# Reshaping a minibinder against a DUF3293 domain

The target is a DUF3293 domain-containing protein from Lewinella sp. 4G2, with this sequence: MAHSGRKGTESQTMHLPGVAPAFHPALHREYCASVYVCHNFRLRSGSPNASFTDWIAARGYSSYAFLTAYNPYSNRQLSRADNLALAQVLRNRIKDLAIDAVPAAAVDVTGTWPEEVGLMLLGVDLGTALQLGREFQQNAILYGKTGNAAAVLWCECRLPSPI

The starting design is a minibinder of 74 residues: MSLYERYRKIKKQYLKVKKSKKSDSKKFEEFETLFKQTQKILDEYKDDIDNPDVLMAIVLLDFLEDEIKKIKNK

Computed backbone of the complex, before any changes:
């Protein structure tokens, strides 16, 4: 049974390898419509944010990624407590990797998708960000570099950077 | 009521008002009420700005302000 223990003895079970999410145009549009917030910055896919990239450049970084552990593969049946536990696993993983990060969230202004708590990873390369997205069973991440607009990139599709 | 539950309640009302067919005058009043409620949350948590639930409320306040400005600028 693939979904045993929905409530009770385990917080979240990782799915077996080979169950990879396909690109989904409707989900992609929702991810692109979200506001990605960290510190005092509000980022959007497809829009440059010079104040944010200046801020990370002052810290020595030229790239960033939004990553959440919430709702693996869009599983919206998880309780808030389960999602917060996954968020803690993500924070511990990022700390172990010595990746600089700040608390962040993705806010869906349409009301279609629940808000997702996560991290804004600083100075991370695209390959590492996508691998972490796969590790935490995420469909997509937000990724950007100084001078470019941020983009929603799918972890299993290996789509080229929009810039 | 937790910060998250307070935020979710206000966001739910924001979306309902935004999609409603009420007059601009009624929408304006309702958006201002929600703005004040959201600002109260942010005032209570002013020192906890890196709390993700506070980050979400900041975005909601921006959306409410935008809706209020749209009506005032007509």
């Amino acid at each position: 049974m693939a979904h045993s223990g929905r409530k009770g003895t385990e917080s979240q079970t990782m799915h077996l390898p080979g169950v990879a999410p396909a690109f989904h145009p409707a989900l992609h549009r929702e991810y692109c419509a979200s506001v990605y917030v960290c510190h005092n910055f509000r980022l959007r896919s497809g829009s440059p944010n010079a104040s944010f990239t200046d801020w990370i450049a002052a810290r020595g970084y030229s790239s960033y990624a939004f990553l959440t552990a919430y709702n693996p593969y869009s599983n919206r049946q998880l309780s808030r407590a389960d999602n917060l536990a996954l968020a803690q696993v993500l924070r511990n993983r990022i700390k172990d990797l010595a990746i600089d990060a700040v608390p962040a969230a993705a806010v869906d202004v349409t009301g279609t998708w629940p808000e997702e708590v996560g991290l804004m990873l600083l100075g991370v390369d695209l390959g590492t960000a996508l691998q972490l997205g796969r590790e935490f069973q995420q469909n997509a991440i937000l990724y950007g570099k100084t001078g470019n607009a941020a983009a929603v990139l799918w972890c299993e599709c290996r789509l080229p950077s929009p810039i | 009521m937790s910060l998250y539950e307070r935020y979710r309640k206000i966001k739910k009302q924001y979306l309902k008002v935004k999609k409603s067919k009420k007059s601009d005058s009624k929408k304006f009043e309702e958006f201002e009420t929600l703005f004040k409620q959201t600002q109260k949350i942010l005032d209570e948590y002013k020192d906890d700005i890196d709390n993700p639930d506070v980050l979400m409320a900041i975005v909601l306040l921006d959306f409410l302000e935008d809706e209020i400005k749209k009506i005032k600028n007509k």

The site is a patch of target strands and loops, with the hydrophobic Val35, Val37, Val107 and Val117 alongside the charged Arg42, Arg80 and Glu115. The binder meets it with helices 1 and 3. Each variant is compared with the parent sequence, meaning the best design up to that point. All structures and outcomes are computed, with no experimental confirmation.

## 1. Y7F

The predicted outcome of Y7F for engagement of the target is a loss. The binder's Tyr7, on helix 1, lies against the target's Glu115 and hydrogen bonds to it. Phenylalanine keeps the ring but lacks the hydroxyl, suggesting that the polar contact matters, though the variant cannot be placed reliably on the target.

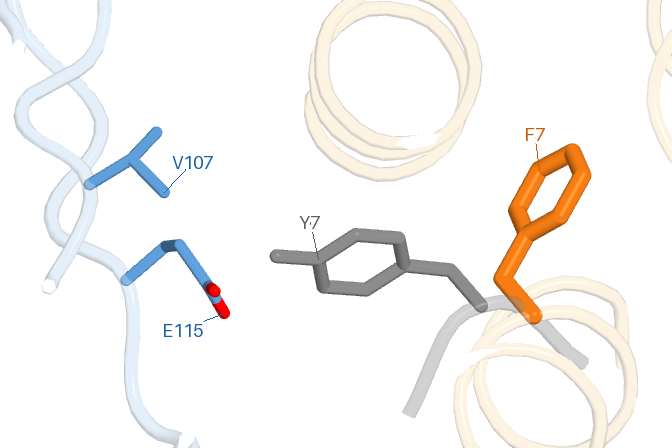
Y7F beside the target's Val107 and Glu115, with the old side chain in gray, the new one in orange and target residues in blue. The close-ups each come from a single predicted structure, whose polar contacts are dashed; the text follows the consensus of the predictions, so the two can differ.

## 2. V59I

The V59I change is predicted to hurt binding. The binder's Val59, on helix 3, nestles among the target's Val35, Val37 and Val107. Isoleucine adds just one carbon, so the space may already be full, but the new arrangement is too uncertain to confirm crowding.

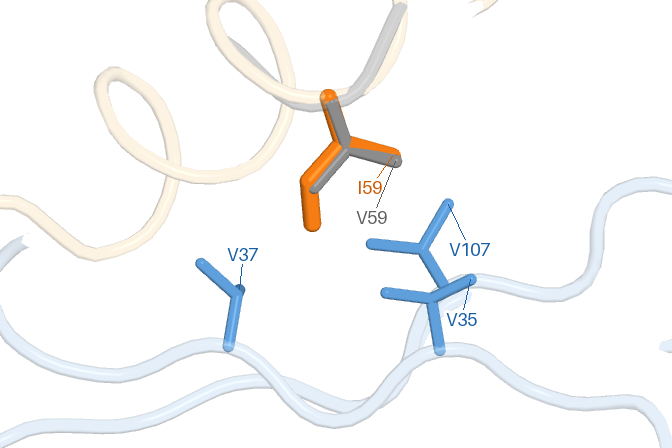
V59I laid onto the earlier design's pose, with the target's Val35, Val37 and Val107.

## 3. D62F

Our model suggests that D62F greatly hinders recognition of the target. The binder's Asp62, on helix 3, rests against the target's Arg42 and forms a salt bridge with it. Phenylalanine replaces the negative charge with a bulky ring. Either difference could be responsible, and no dependable structure emerges to separate them.

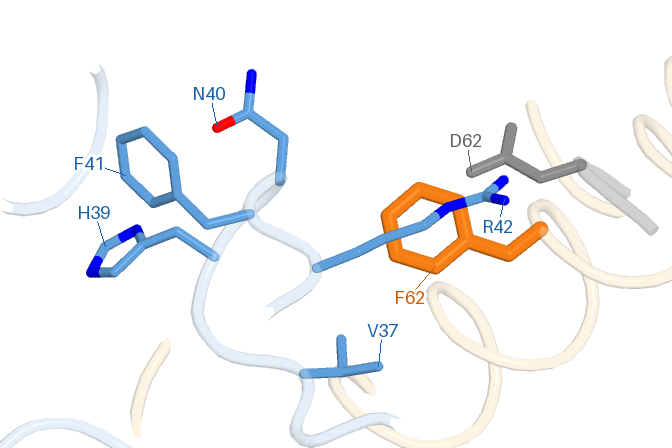
D62F with the target's Val37, His39 and Arg42.

## 4. D62T

Consider D62T. It is expected to hurt binding to the target. Threonine is small and polar but cannot form a salt bridge with the target's Arg42. Its placement is also uncertain, yet losses with two such different neutral residues point to the value of the charge. The parent sequence is still the starting design.

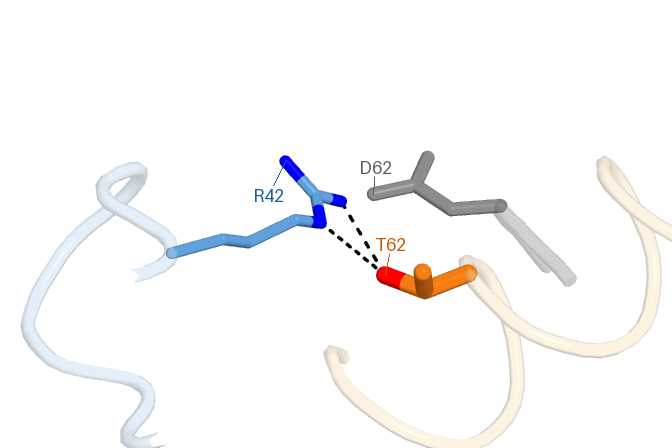
D62T beside the target's Arg42.

## 5. F63A

For F63A, the predicted outcome is a large improvement. The binder's Phe63, on helix 3, leans on the target's Val109. With alanine there, the binder shifts and position 63 meets the target's Trp113 instead. On helix 1, the binder's Tyr7 gains a hydrogen bond to that tryptophan, while Lys11 and Tyr14 settle against it. The binder's Asp62 loses its packing on the target's Arg42.

The phenyl ring probably stood in the way of this fit, so a smaller side chain lets several others reach the target. F63A enters the parent sequence.

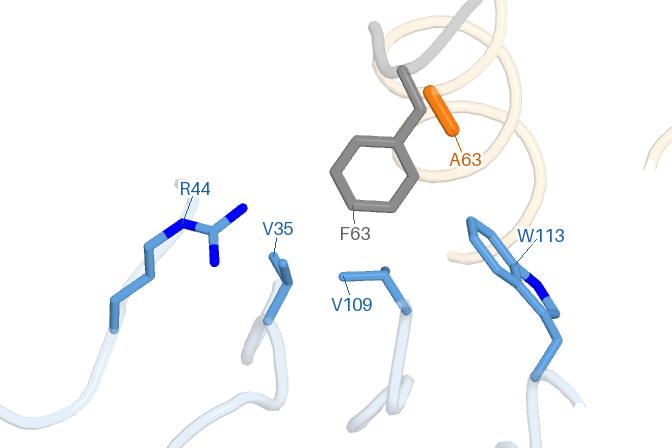
F63A with the target's Val35, Val109 and Trp113.

## 6. I58L

The I58L change is roughly neutral for predicted binding. The binder's Ile58, on helix 3, only grazes the target's His39 and Arg42, and leucine does the same. Side-chain branching seems to matter little at this edge of the interface, and Ile58 stays.

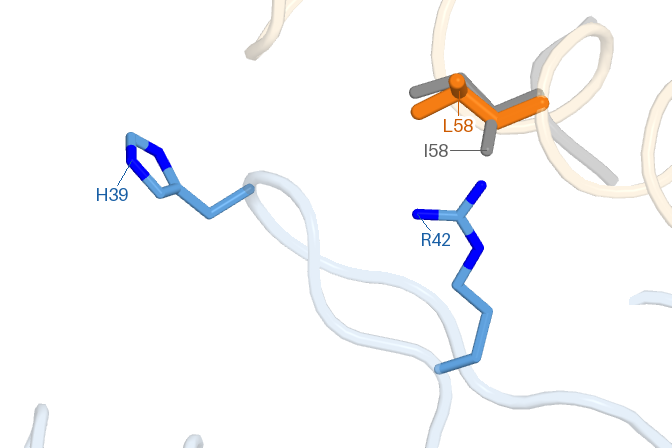
I58L near the target's His39 and Arg42.

## 7. R8K/Y14F/M56F

Our model suggests that R8K/Y14F/M56F enhances recognition of the target. On the binder's helix 1, neither Arg8 in the current parent sequence nor its lysine replacement makes a lasting contact, and Phe14 lies on the target's Trp113 as tyrosine did.

On helix 3, Met56 packs only against the target's Glu115, whereas Phe56 spreads across Ala105, Val107, Glu115, Glu116 and Val117. The binder's Tyr4 also gains a hydrogen bond to the target's Glu115, and its Leu55 reaches the target's Ala105. The broad ring is a plausible contributor, but the substitutions arrive together and none can be credited alone. All three are carried forward.

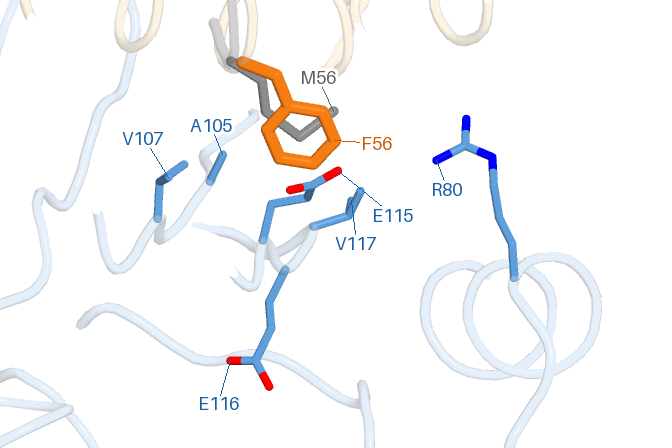
M56F with the target's Ala105, Val107, Glu115, Glu116 and Val117.

## 8. I58L

Now take I58L in the updated parent sequence. It again leaves predicted binding about the same. Both side chains merely brush the target's His39 and Arg42, consistent with a peripheral position, and isoleucine is retained.

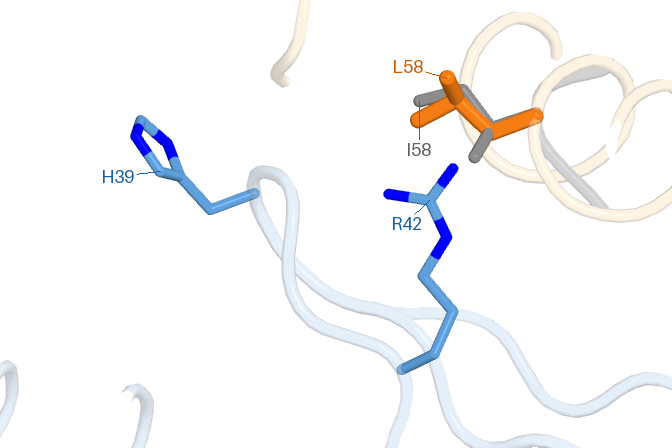
I58L beside the target's His39 and Arg42.

## 9. K18R

The predicted outcome of K18R for engagement of the target is an improvement. The binder's Lys18, on helix 1, hardly reaches the target's Val109. Arginine hydrogen bonds to the backbone of both Val109 and Gly111, and its guanidinium group, with several donors, is well suited to spanning a loop. This apparently outweighs a lost hydrogen bond from the binder's Lys11 to the backbone of the target's Trp113. Arg18 joins the parent sequence.

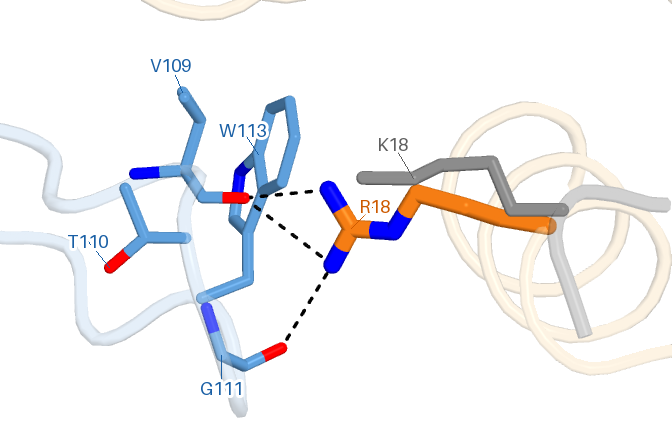
K18R with the target's Val109, Thr110, Gly111 and Trp113.

## 10. D53F

The D53F change is predicted to hurt binding severely. The binder's Asp53, on helix 3, forms a salt bridge with the target's Arg80, which phenylalanine scarcely contacts. The binder's Tyr4 also loses its hydrogen bond to the target's Glu115, and Phe56 comes off the target's Val117. The charge pair may therefore steady its neighbors too.

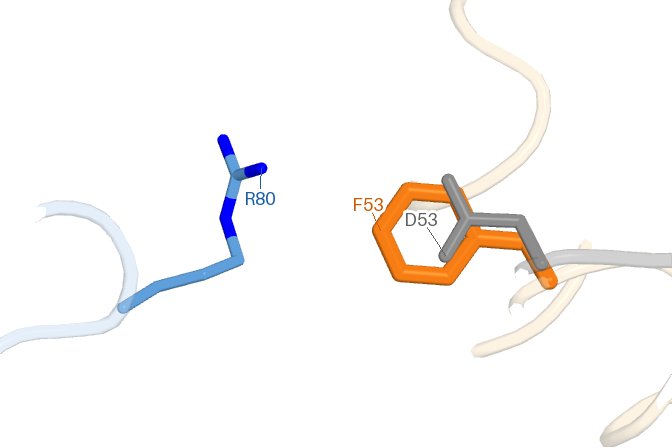
D53F beside the target's Arg80.

## 11. Y4R

Our model suggests that Y4R hinders recognition of the target. The binder's Tyr4, on helix 1, rests on the target's Arg80 while hydrogen bonding to Glu115. Arginine still lies against Arg80, but loses the hydrogen bond and brings two positive charges together. Both effects are likely to contribute.

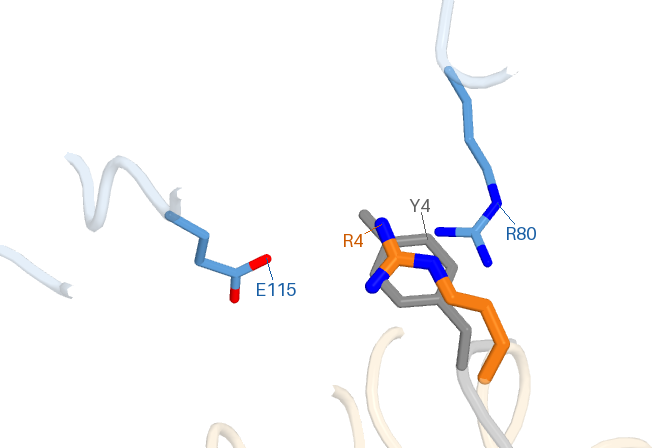
Y4R with the target's Arg80 and Glu115.

## 12. P52M

Consider P52M. It is expected to hurt binding to the target badly. The binder's Pro52, early in helix 3, sits against the target's Val117. Methionine keeps that contact and adds Pro103, Ala104 and Ala105, while the binder's Phe56 loses touch with the target's Glu116. These contacts do not explain so large a loss. Proline's compact, rigid ring may help position the helix.

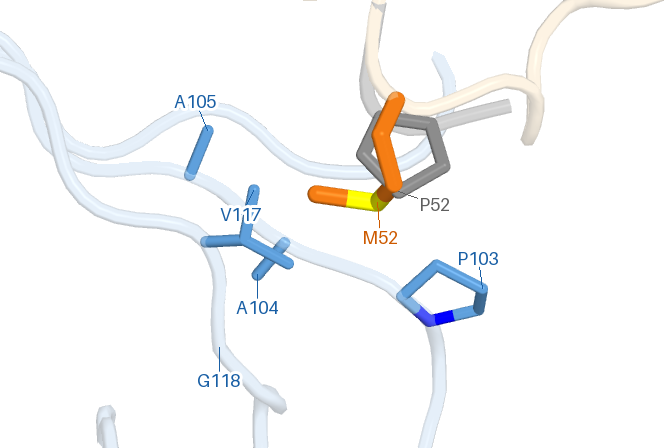
P52M with the target's Pro103, Ala104, Ala105 and Val117.

## 13. F56S

For F56S, the predicted outcome is a large loss. The binder's Phe56 covers the target's strands, whereas serine only skims Ala105, Val107 and Glu115. The binder's Tyr4, Arg18 and Leu55 also lose contacts with the target's Glu115, Gly111 and Ala105, respectively, although Lys11 regains its backbone hydrogen bond to Trp113. Serine seems too small and polar for this surface.

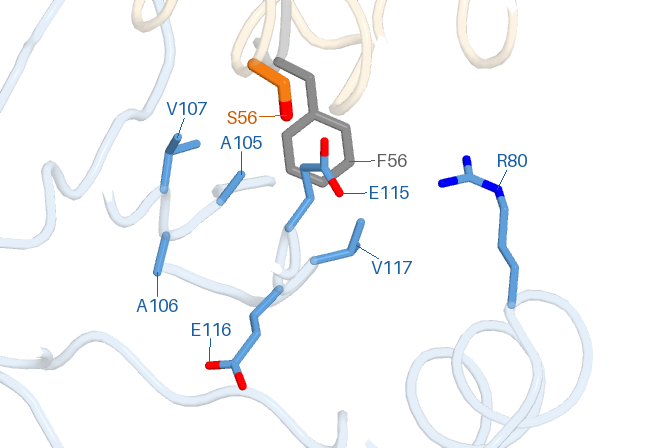
F56S with the target's Ala105, Val107, Glu115, Glu116 and Val117.

## 14. F56H

The F56H change is predicted to hurt binding sharply. Histidine offers a flat ring, but a smaller and more polar one than the binder's Phe56. It may be a poor partner for the target's Ala105, Val107 and Val117, though the modelled complex is too doubtful to show its contacts.

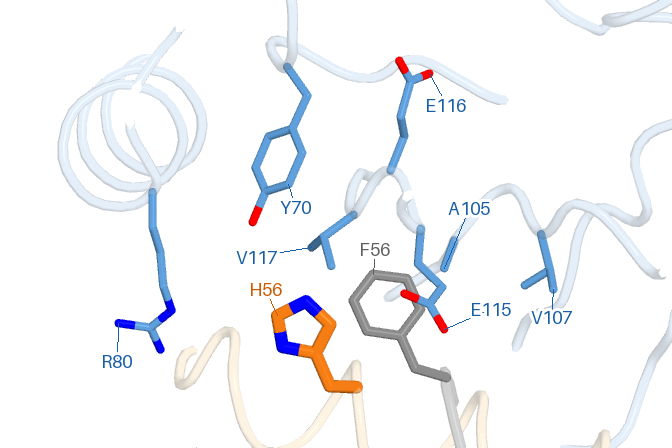
F56H with the target's Ala105, Val107, Glu115 and Val117.

## 15. F56Y

Our model suggests that F56Y greatly hinders recognition of the target. Tyrosine keeps most of the contacts of the binder's Phe56, trading packing on the target's Val117 for a hydrogen bond to its backbone. The binder's Val59 also loses contact with the target's Trp113.

The size of the loss is not obvious from these changes. Serine, histidine and tyrosine all add polarity, however, which suggests that this position needs a nonpolar side chain. Phe56 stays.

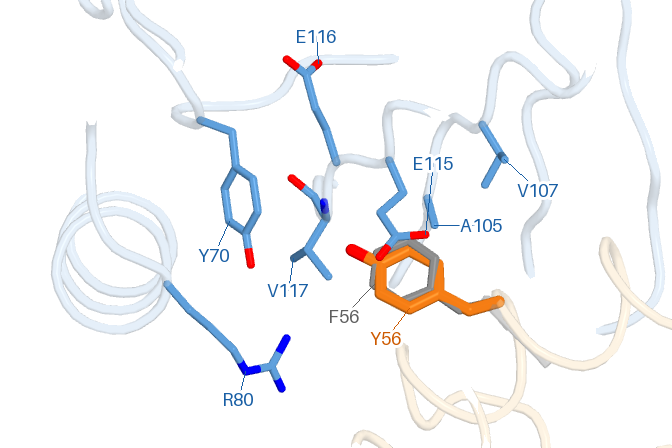
F56Y with the target's Ala105, Val107, Glu115 and Val117.

## 16. Y4I

Now take Y4I. It is expected to hurt binding to the target substantially. Isoleucine still contacts the target's Arg80 but cannot hydrogen bond to Glu115. It loses that bond without the charge repulsion of Y4R, so the tyrosine's ring and hydroxyl seem valuable in themselves.

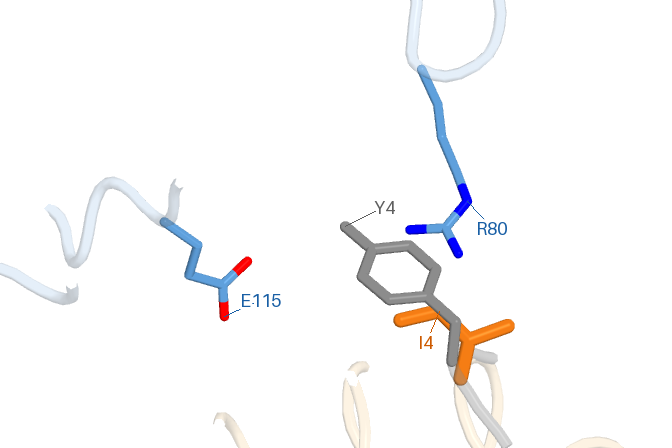
Y4I with the target's Arg80 and Glu115.

## 17. Y7R

The predicted outcome of Y7R for engagement of the target is a loss. The binder's Tyr7 hydrogen bonds to the target's Trp113 and Glu115 and packs against the latter. Arginine exchanges all this for a salt bridge with Glu115.

The binder's Lys11 gains contacts with both of those target residues, but its Tyr4 loses the hydrogen bond to Glu115 and its Asp53 loses the salt bridge with the target's Arg80. Together with Y7F, this suggests that the position needs both ring and hydroxyl.

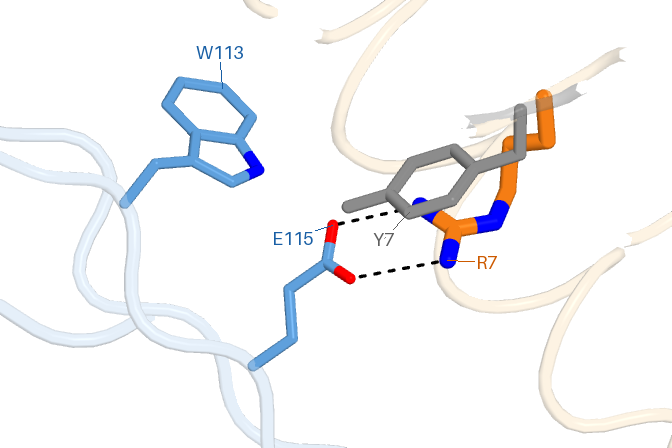
Y7R with the target's Trp113 and Glu115.

## 18. L60M

The L60M change is predicted to hurt binding severely. The binder's Leu60, on helix 3, supports the target's Trp113, whereas methionine contacts Val109 instead. The binder's Tyr7 and Lys11 lose contacts with Trp113, and Tyr4 loses its hydrogen bond to the target's Glu115.

New contacts form between the binder's Lys8, Lys11 and Phe14 and the target's Glu115, Val109 and Thr110, respectively, but evidently do not compensate. Leucine's branched shape probably helps seat the tryptophan, and it is retained.

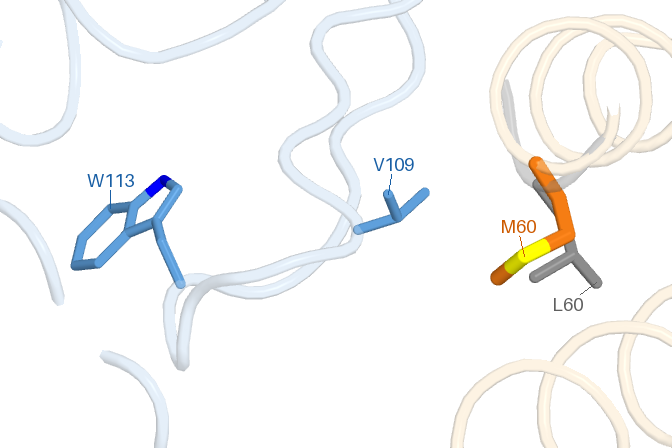
L60M with the target's Val109 and Trp113.

## The resulting design

The best design overall is variant 9, which carries R8K/Y14F/K18R/M56F/F63A. Its predicted binding is far better than the starting design's, and its interface is modelled with confidence.

Its sequence is: MSLYERYKKIKKQFLKVRKSKKSDSKKFEEFETLFKQTQKILDEYKDDIDNPDVLFAIVLLDALEDEIKKIKNK

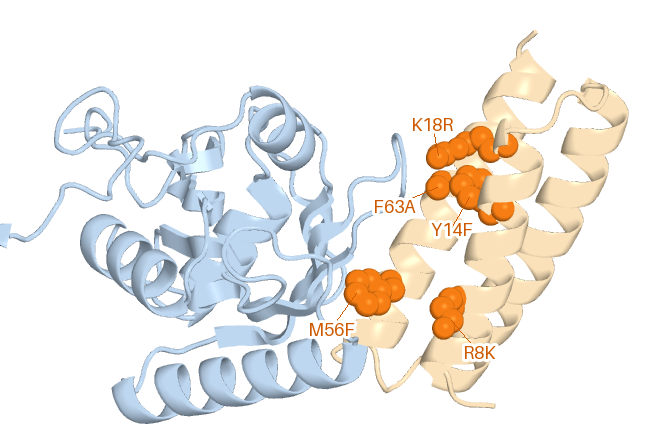
The whole final complex, with the target in pale blue, the binder in pale orange and side chains that differ from the start as orange spheres.

## What this target wants from a binder

The predictions favor a close fit around the target's Trp113, supplied by the binder's Tyr7, Lys11, Phe14, Leu15, Val59, Leu60 and Ala63. Alanine is preferred to phenylalanine at position 63, and leucine to methionine at 60. Arginine at 18 secures the backbone of the same target loop.

Across the target's strands, the predictions favor nonpolar binder side chains of the right size: proline at 52, phenylalanine at 56 and valine at 59. The binder's Leu55 also packs here but is never varied, while the peripheral position 58 accepts isoleucine or leucine.

For the target's charged residues, the predictions favor tyrosines at binder positions 4 and 7, both hydrogen bonding to Glu115, and aspartates at 53 and 62, paired with Arg80 and Arg42 respectively.

They argue against removing those hydroxyls or acidic groups, placing a positive charge beside the target's Arg80, adding polarity at binder position 56, or enlarging 52 or 59. A new contact is no guarantee of better predicted binding, especially when it displaces the interactions around it.